# A nanobody against the helix and loop surface of acylphosphatase

The site on this Halobacillus acylphosphatase posed a mixed chemical problem. Loops rich in glycine and proline presented a phenylalanine ring beside polar backbone groups, and the adjoining helices combined a leucine with polar and acidic side chains. A binder had to cover nonpolar surface without leaving polar groups buried and unpaired.

Target sequence: MPRKHLVFHGRVQGVGFRATAQSLAKQHSLTGWVKNKEDGTVELEAEGDDQALQSFYEEIKDGPSPFIKIETIDEQHYEDEKGHRKFKVLY

Starting nanobody (VHH) sequence: QLQLVESGGGLVQAGGSMRLSCAASGSISGYIMGWHRQAPGKQRELVAAIIGSFRLYDDSVKGRFTISRDNTKNTVYLQMNSLKVEDTAVYYCARYPPFRSTPDYWGQGTQVTVSS

Predicted complex (target, then binder):
Amino acid sequence: MPRKHLVFHGRVQGVGFRATAQSLAKQHSLTGWVKNKEDGTVELEAEGDDQALQSFYEEIKDGPSPFIKIETIDEQHYEDEKGHRKFKVLY
Amino acid sequence: QLQLVESGGGLVQAGGSMRLSCAASGSISGYIMGWHRQAPGKQRELVAAIIGSFRLYDDSVKGRFTISRDNTKNTVYLQMNSLKVEDTAVYYCARYPPFRSTPDYWGQGTQVTVSS
């Protein structure tokens, strides 16, 4: 299964982004994780069906709440999976 | 169809306080709720929003306004302290659908006028 690695820049910490991303990922049946980075960005990795990954990416990129302001996204796409079983919020 | 009704607006002197209420005709549990405002000649702007334990504020009101909710009464509040003339606007309660940044329901608004 494909895998995406994303780093979100903007107003993304302290705005409910991790909880929102987890809920959205679960809605799309994606596994992976999300965490805050010390540099103020949010790092996320998601695995699943290509269509689910693309739908998730587009929905989150459009701003999945009024609090979240995404300015840029660093995106990497991989064809290999790491075998995540759940979508977790990490520290 | 959900209805949102704002109340508590009026005239207040600068430095004063005011509390707005938004009564919902149905459950708001689990939804992002927000307060927006529209000053004369300006675009409607987000003032504050709440989901669960998270609260966010526009920088212009941070430290002065507090959003809260009572899910048992299906009511959202905006406590406004240290009011300034620039806070003069019509204030709207709003509900957001899941995973969207645009509200799906709006109240009719309540006028807040801050006099110097």

Every structure and binding effect described here was predicted by computation, not measured. Residues are numbered sequentially along each chain, with no antibody scheme. Each variant was made from the template, meaning the best design up to that point.

At the start, binder Ile32 in CDR1 lay against target Ser65, Pro66 and Phe67. Ala49, Ile51 and Leu56 in CDR2 also met target Phe67. In CDR3, Tyr96 rested on target Pro66, and Phe99 covered target Thr20, Ser23, Leu24 and Gln27.

## CDR2 around target Phe67

Relative to the starting design, Phe54Leu was predicted to bind better, and it became the template. The phenylalanine had made no consistent target contact, and the leucine only grazed target Gly16. Elsewhere, binder Leu46 reached target Phe67 and binder Ala49 reached target Pro66, while binder Ile32 left Phe67. The benefit may have come from this resettling more than from the leucine's own contact.

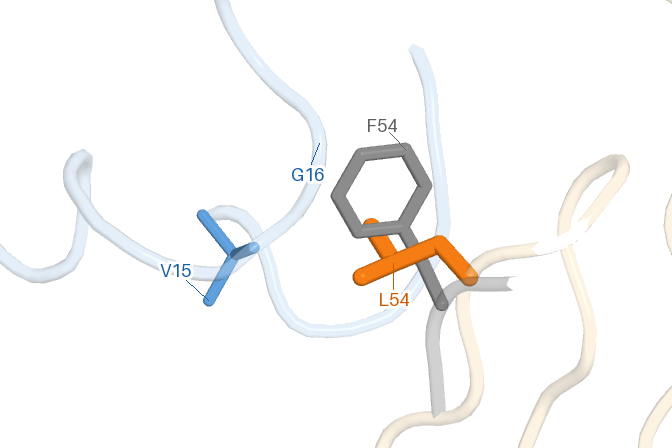
Phe54Leu near target Val15 and Gly16, with the old side chain gray, the new one orange and target residues blue. Each close-up shows one of several predicted models, with close polar atoms joined by dashes; the text goes by what most predictions agree on, which may be fewer bonds.

The sequence containing Ile51Asp was predicted to bind more tightly and was carried forward. In the template, Ile51 had only brushed target Ser65 and Pro66, whereas the aspartate sat against Phe67. Binder Ile32 and Leu54 also closed on that ring, while binder Leu46 lost Pro66 and Phe67, and Ala49 lost Pro66. A carboxylate is an unusual partner for a phenyl ring, so the regrouping seemed the likelier cause.

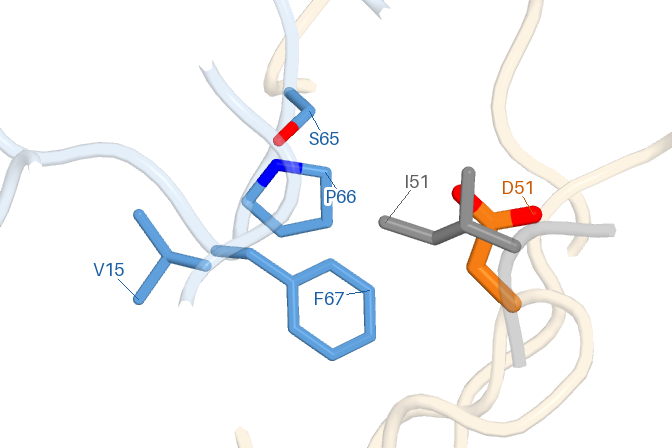
Ile51Asp with target Val15, Ser65, Pro66 and Phe67.

## The target loop from Gly63 to Phe67

For the Ser101Leu variant, predicted affinity fell sharply. This CDR3 serine had contacted target Ser65 and formed a backbone-to-backbone hydrogen bond with Gly63. Leucine touched both residues but lost the bond, and binder Phe99 lost target Gln27. A bulky nonpolar group may have displaced CDR3 from this polar stretch.

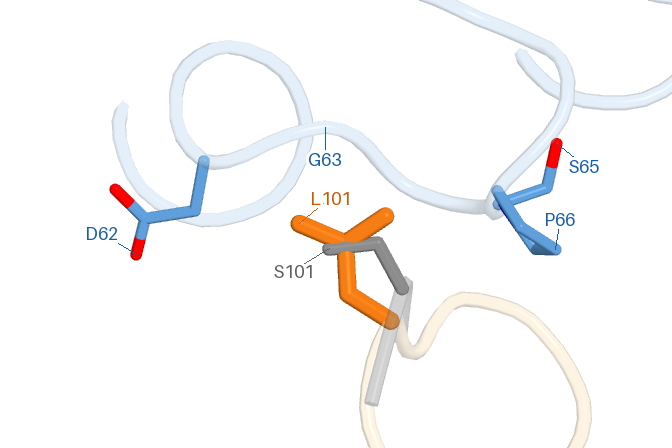
Ser101Leu with target Asp62, Gly63, Ser65 and Pro66.

Ile32Leu + Tyr96Leu yielded a much looser binder in the prediction. Both original residues had leaned on target Pro66, and Ile32 on Phe67 too. The variant could not be placed reliably on the target, so its contacts were unknown, and neither change could be blamed alone.

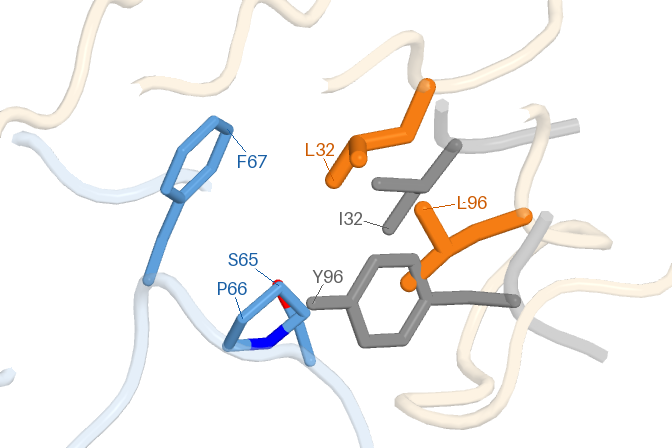
Ile32Leu + Tyr96Leu with target Ser65, Pro66 and Phe67.

Relative to the template, Ile50Trp + Leu56Ile was expected to bind far worse. Position 50 of CDR2 only skimmed target Phe67 with either side chain. Ile56 kept the Phe67 contact and added target Arg11, and binder Ser101 gained a hydrogen bond to the backbone of target Asp62. These contacts did not explain the loss.

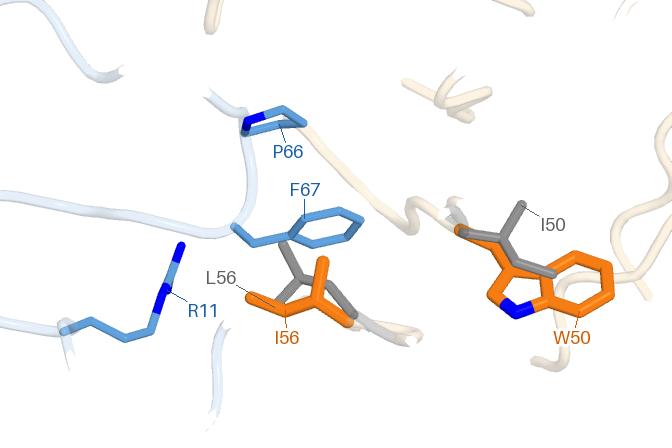
Ile50Trp + Leu56Ile with target Arg11, Pro66 and Phe67.

The sequence containing Tyr96Phe bound with about the same computed tightness, and the template kept tyrosine. Either ring rested on target Pro66, which suggested that the hydroxyl contributed little. Aromatic faces commonly stack well against proline.

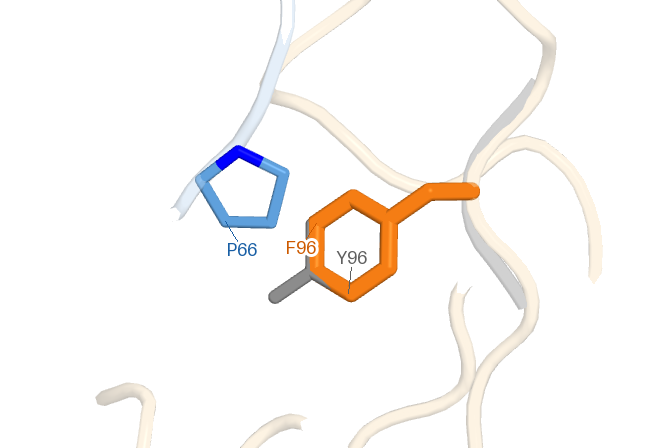
Tyr96Phe with target Pro66.

## The target helix around Leu24

For the Phe99Ile variant, modelled affinity fell steeply. The CDR3 ring had spanned target Thr20, Ser23, Leu24 and Gln27, while isoleucine reached only Leu24. A shorter, branched side chain apparently could not bridge successive helical turns, however hydrophobic it was.

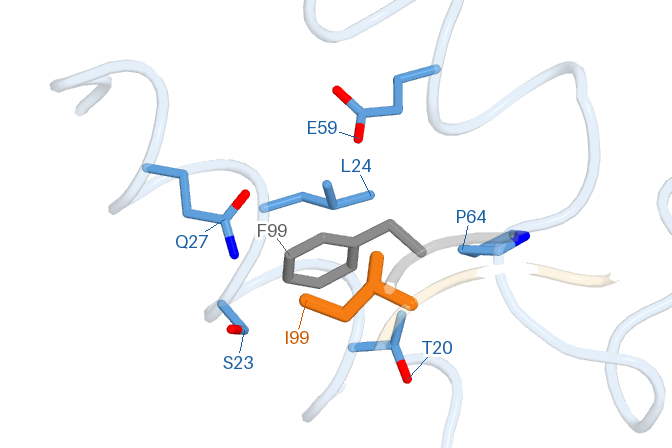
Phe99Ile with target Thr20, Ser23, Leu24, Gln27, Glu59 and Pro64.

## The CDR2 rim and the middle of CDR3

Leu54Asn yielded a binder expected to be looser than the template. By this stage Leu54 lay against both target Val15 and Phe67, and asparagine retained only Phe67. The polar amide was presumably a poor match for this hydrophobic pair.

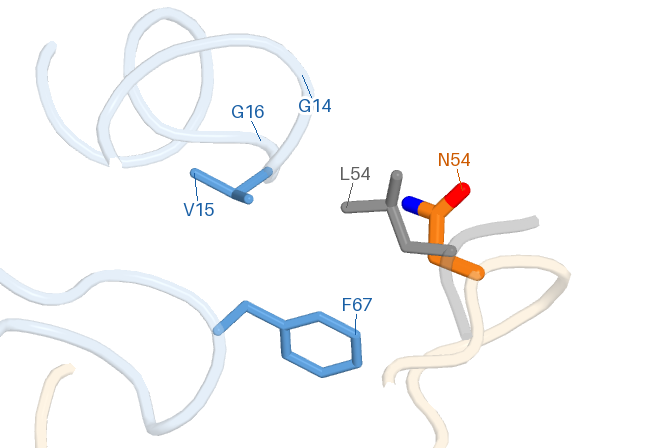
Leu54Asn with target Gly14, Val15, Gly16 and Phe67.

Relative to the template, Leu56His was predicted to bind about the same, and it was not kept. Histidine preserved leucine's contact with target Phe67 and extended to Arg11 on a target strand. Reaching that arginine did not seem sufficient for a gain.

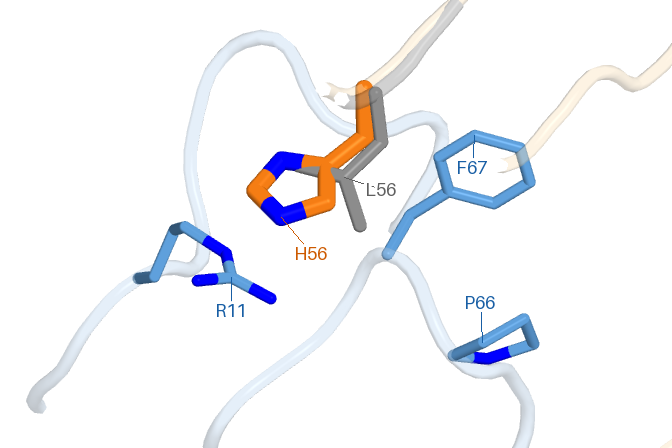
Leu56His with target Arg11, Pro66 and Phe67.

The sequence containing Phe99Ile + Arg100Tyr was predicted to bind far more loosely. In the template, Phe99 covered the target helix and Arg100 lightly touched the target loop from Gly63 to Pro66. The variant gave no trustworthy arrangement of the complex. Phe99Ile had already been costly alone, and the tyrosine did not rescue it, though its own effect remained unknown.

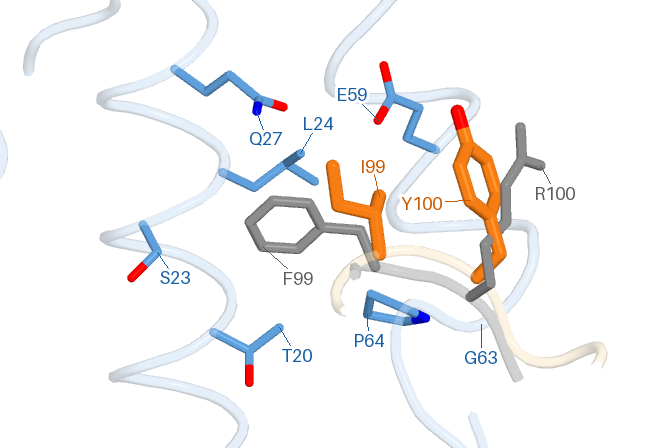
Phe99Ile + Arg100Tyr laid onto the template's pose, with target residues including Thr20, Leu24, Glu59 and Pro64.

For the Leu54Val variant, computed affinity fell. Like asparagine, valine held target Phe67 but lost Val15. New contacts from binder Leu56 to target Arg11 and from binder Ser101 to the target Asp62 backbone did not compensate. Since valine is also nonpolar, leucine's reach appeared to matter at this position.

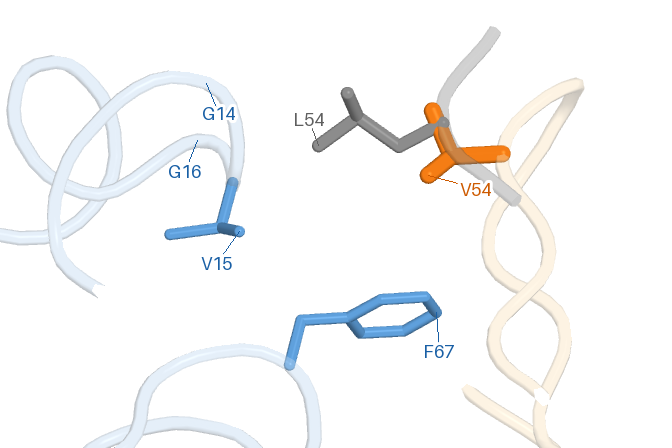
Leu54Val with target Gly14, Val15, Gly16 and Phe67.

Arg100Leu yielded a looser binder in the model. Arginine had made only glancing contact with target Gly63 through Pro66, whereas the leucine's backbone hydrogen-bonded to that of Pro64. The added bond left the decline unexplained, although losing a positive charge near acidic target residues may have contributed.

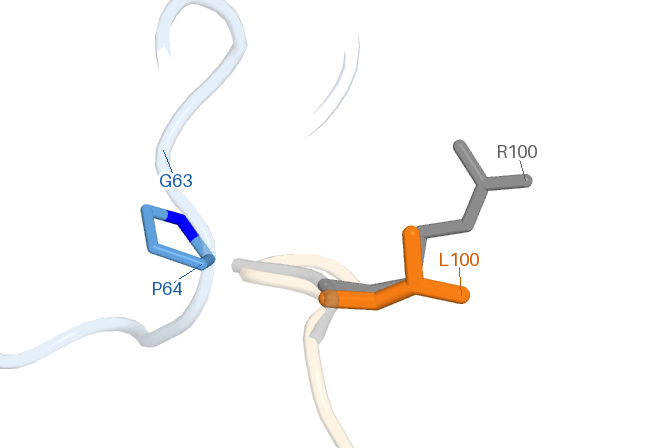
Arg100Leu with target Gly63 and Pro64.

Relative to the template, Tyr96Lys was computed to bind far worse. The ring on target Pro66 gave way to a flexible, charged chain, and no dependable pose emerged. Together with the tolerance of phenylalanine, this pointed to a preference for an aromatic face against the proline.

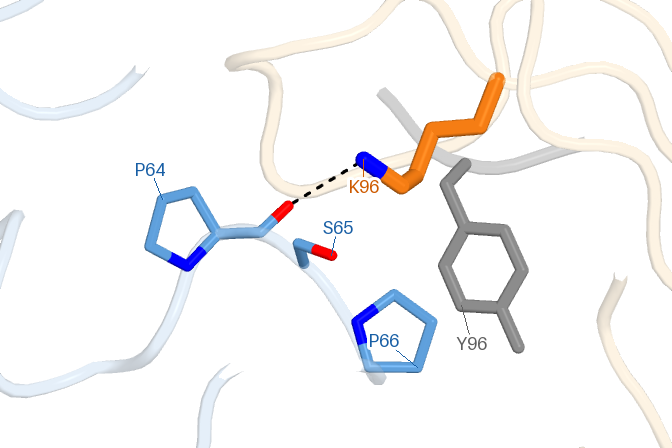
Tyr96Lys with target Pro64, Ser65 and Pro66.

## The flanks of the target loop

The sequence containing Leu56Phe + Ser101Asn was predicted to bind more tightly and became the template. Phe56 kept leucine's contact with target Phe67 and added Arg11. Asn101 stayed against target Ser65 and hydrogen-bonded to the backbone of both Asp62 and Gly63, where serine had bonded only to Gly63. An aromatic ring suits arginine and phenylalanine neighbours, and an amide suits exposed backbone, but neither change was tested alone, so the credit could not be divided.

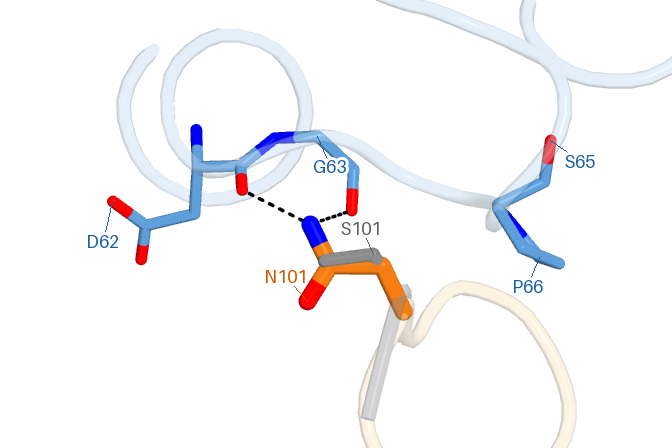
Ser101Asn with target Asp62, Gly63, Ser65 and Pro66.

For the Phe99Met variant, predicted affinity dropped far below the template's. Methionine retained target Thr20 and Leu24 but gave up Ser23 and Gln27. A new backbone hydrogen bond between binder Arg100 and target Pro64 did not offset this. As with isoleucine, the likely deficit was the broad, flat surface of the ring.

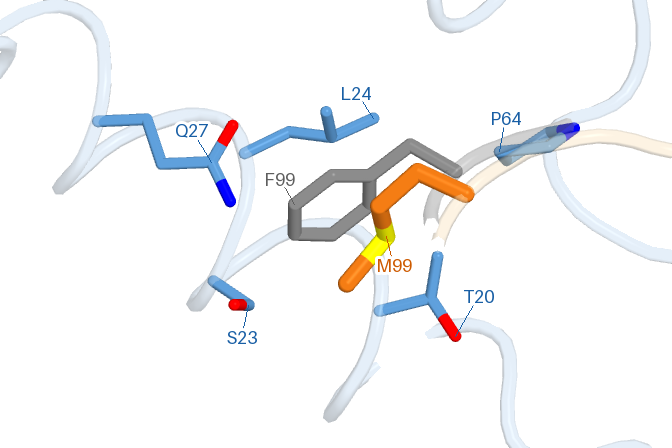
Phe99Met with target Thr20, Ser23, Leu24, Gln27 and Pro64.

Arg55Thr yielded a binder computed to be roughly equivalent to the template, and arginine stayed. Both residues at this CDR2 position merely brushed target Phe67, consistent with a minor role in the interface.

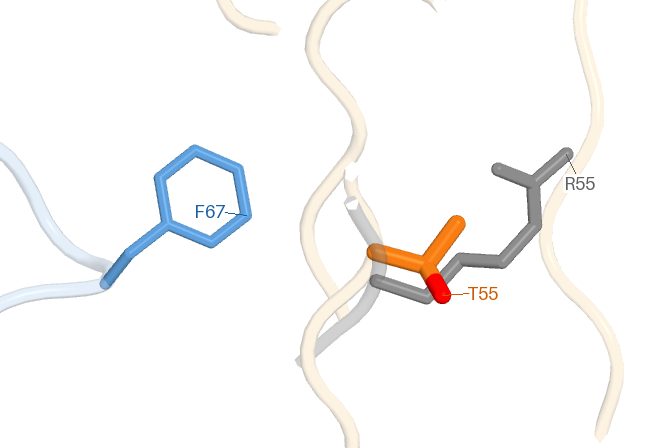
Arg55Thr with target Phe67.

## The whole interface

The best design carried Ile51Asp + Phe54Leu + Leu56Phe + Ser101Asn and was predicted to bind far better than the start. Its interface, modelled with moderate confidence, also included a salt bridge from binder Arg100 to target Glu59.

Final sequence: QLQLVESGGGLVQAGGSMRLSCAASGSISGYIMGWHRQAPGKQRELVAAIDGSLRFYDDSVKGRFTISRDNTKNTVYLQMNSLKVEDTAVYYCARYPPFRNTPDYWGQGTQVTVSS

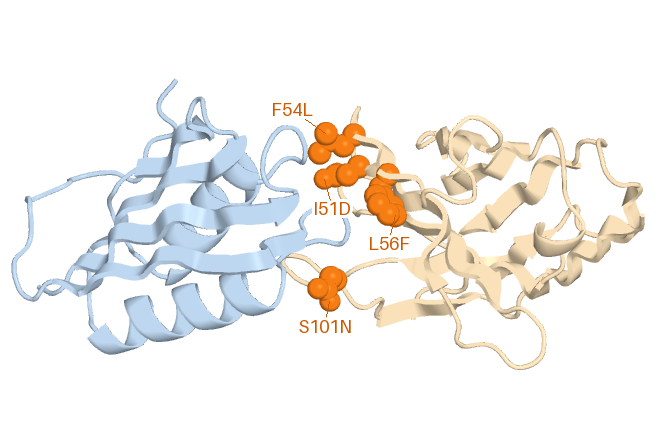
The final complex, with the target pale blue, the binder pale orange and side chains that differ from the start as orange spheres.

The predictions favored a binder with aromatic anchors in CDR3: phenylalanine at 99 across the target helix, and tyrosine or phenylalanine at 96 on target Pro66. Around target Phe67, they favored binder Ile32, Ala49 and Asp51, with a leucine at 54 long enough to reach target Val15. Binder Phe56 and Asn101 were favored as a pair, the ring beside target Arg11 and Phe67 and the polar residue along the backbone of Asp62 and Gly63. Arginine was preferred to leucine at binder position 100, while position 55 tolerated threonine.

The predictions weighed against nonaromatic replacements at 96 or 99, shorter side chains or the original phenylalanine at 54, and leucine at 101. Leucine at 32 and tryptophan at 50 remained suspect, but each was seen only alongside another change.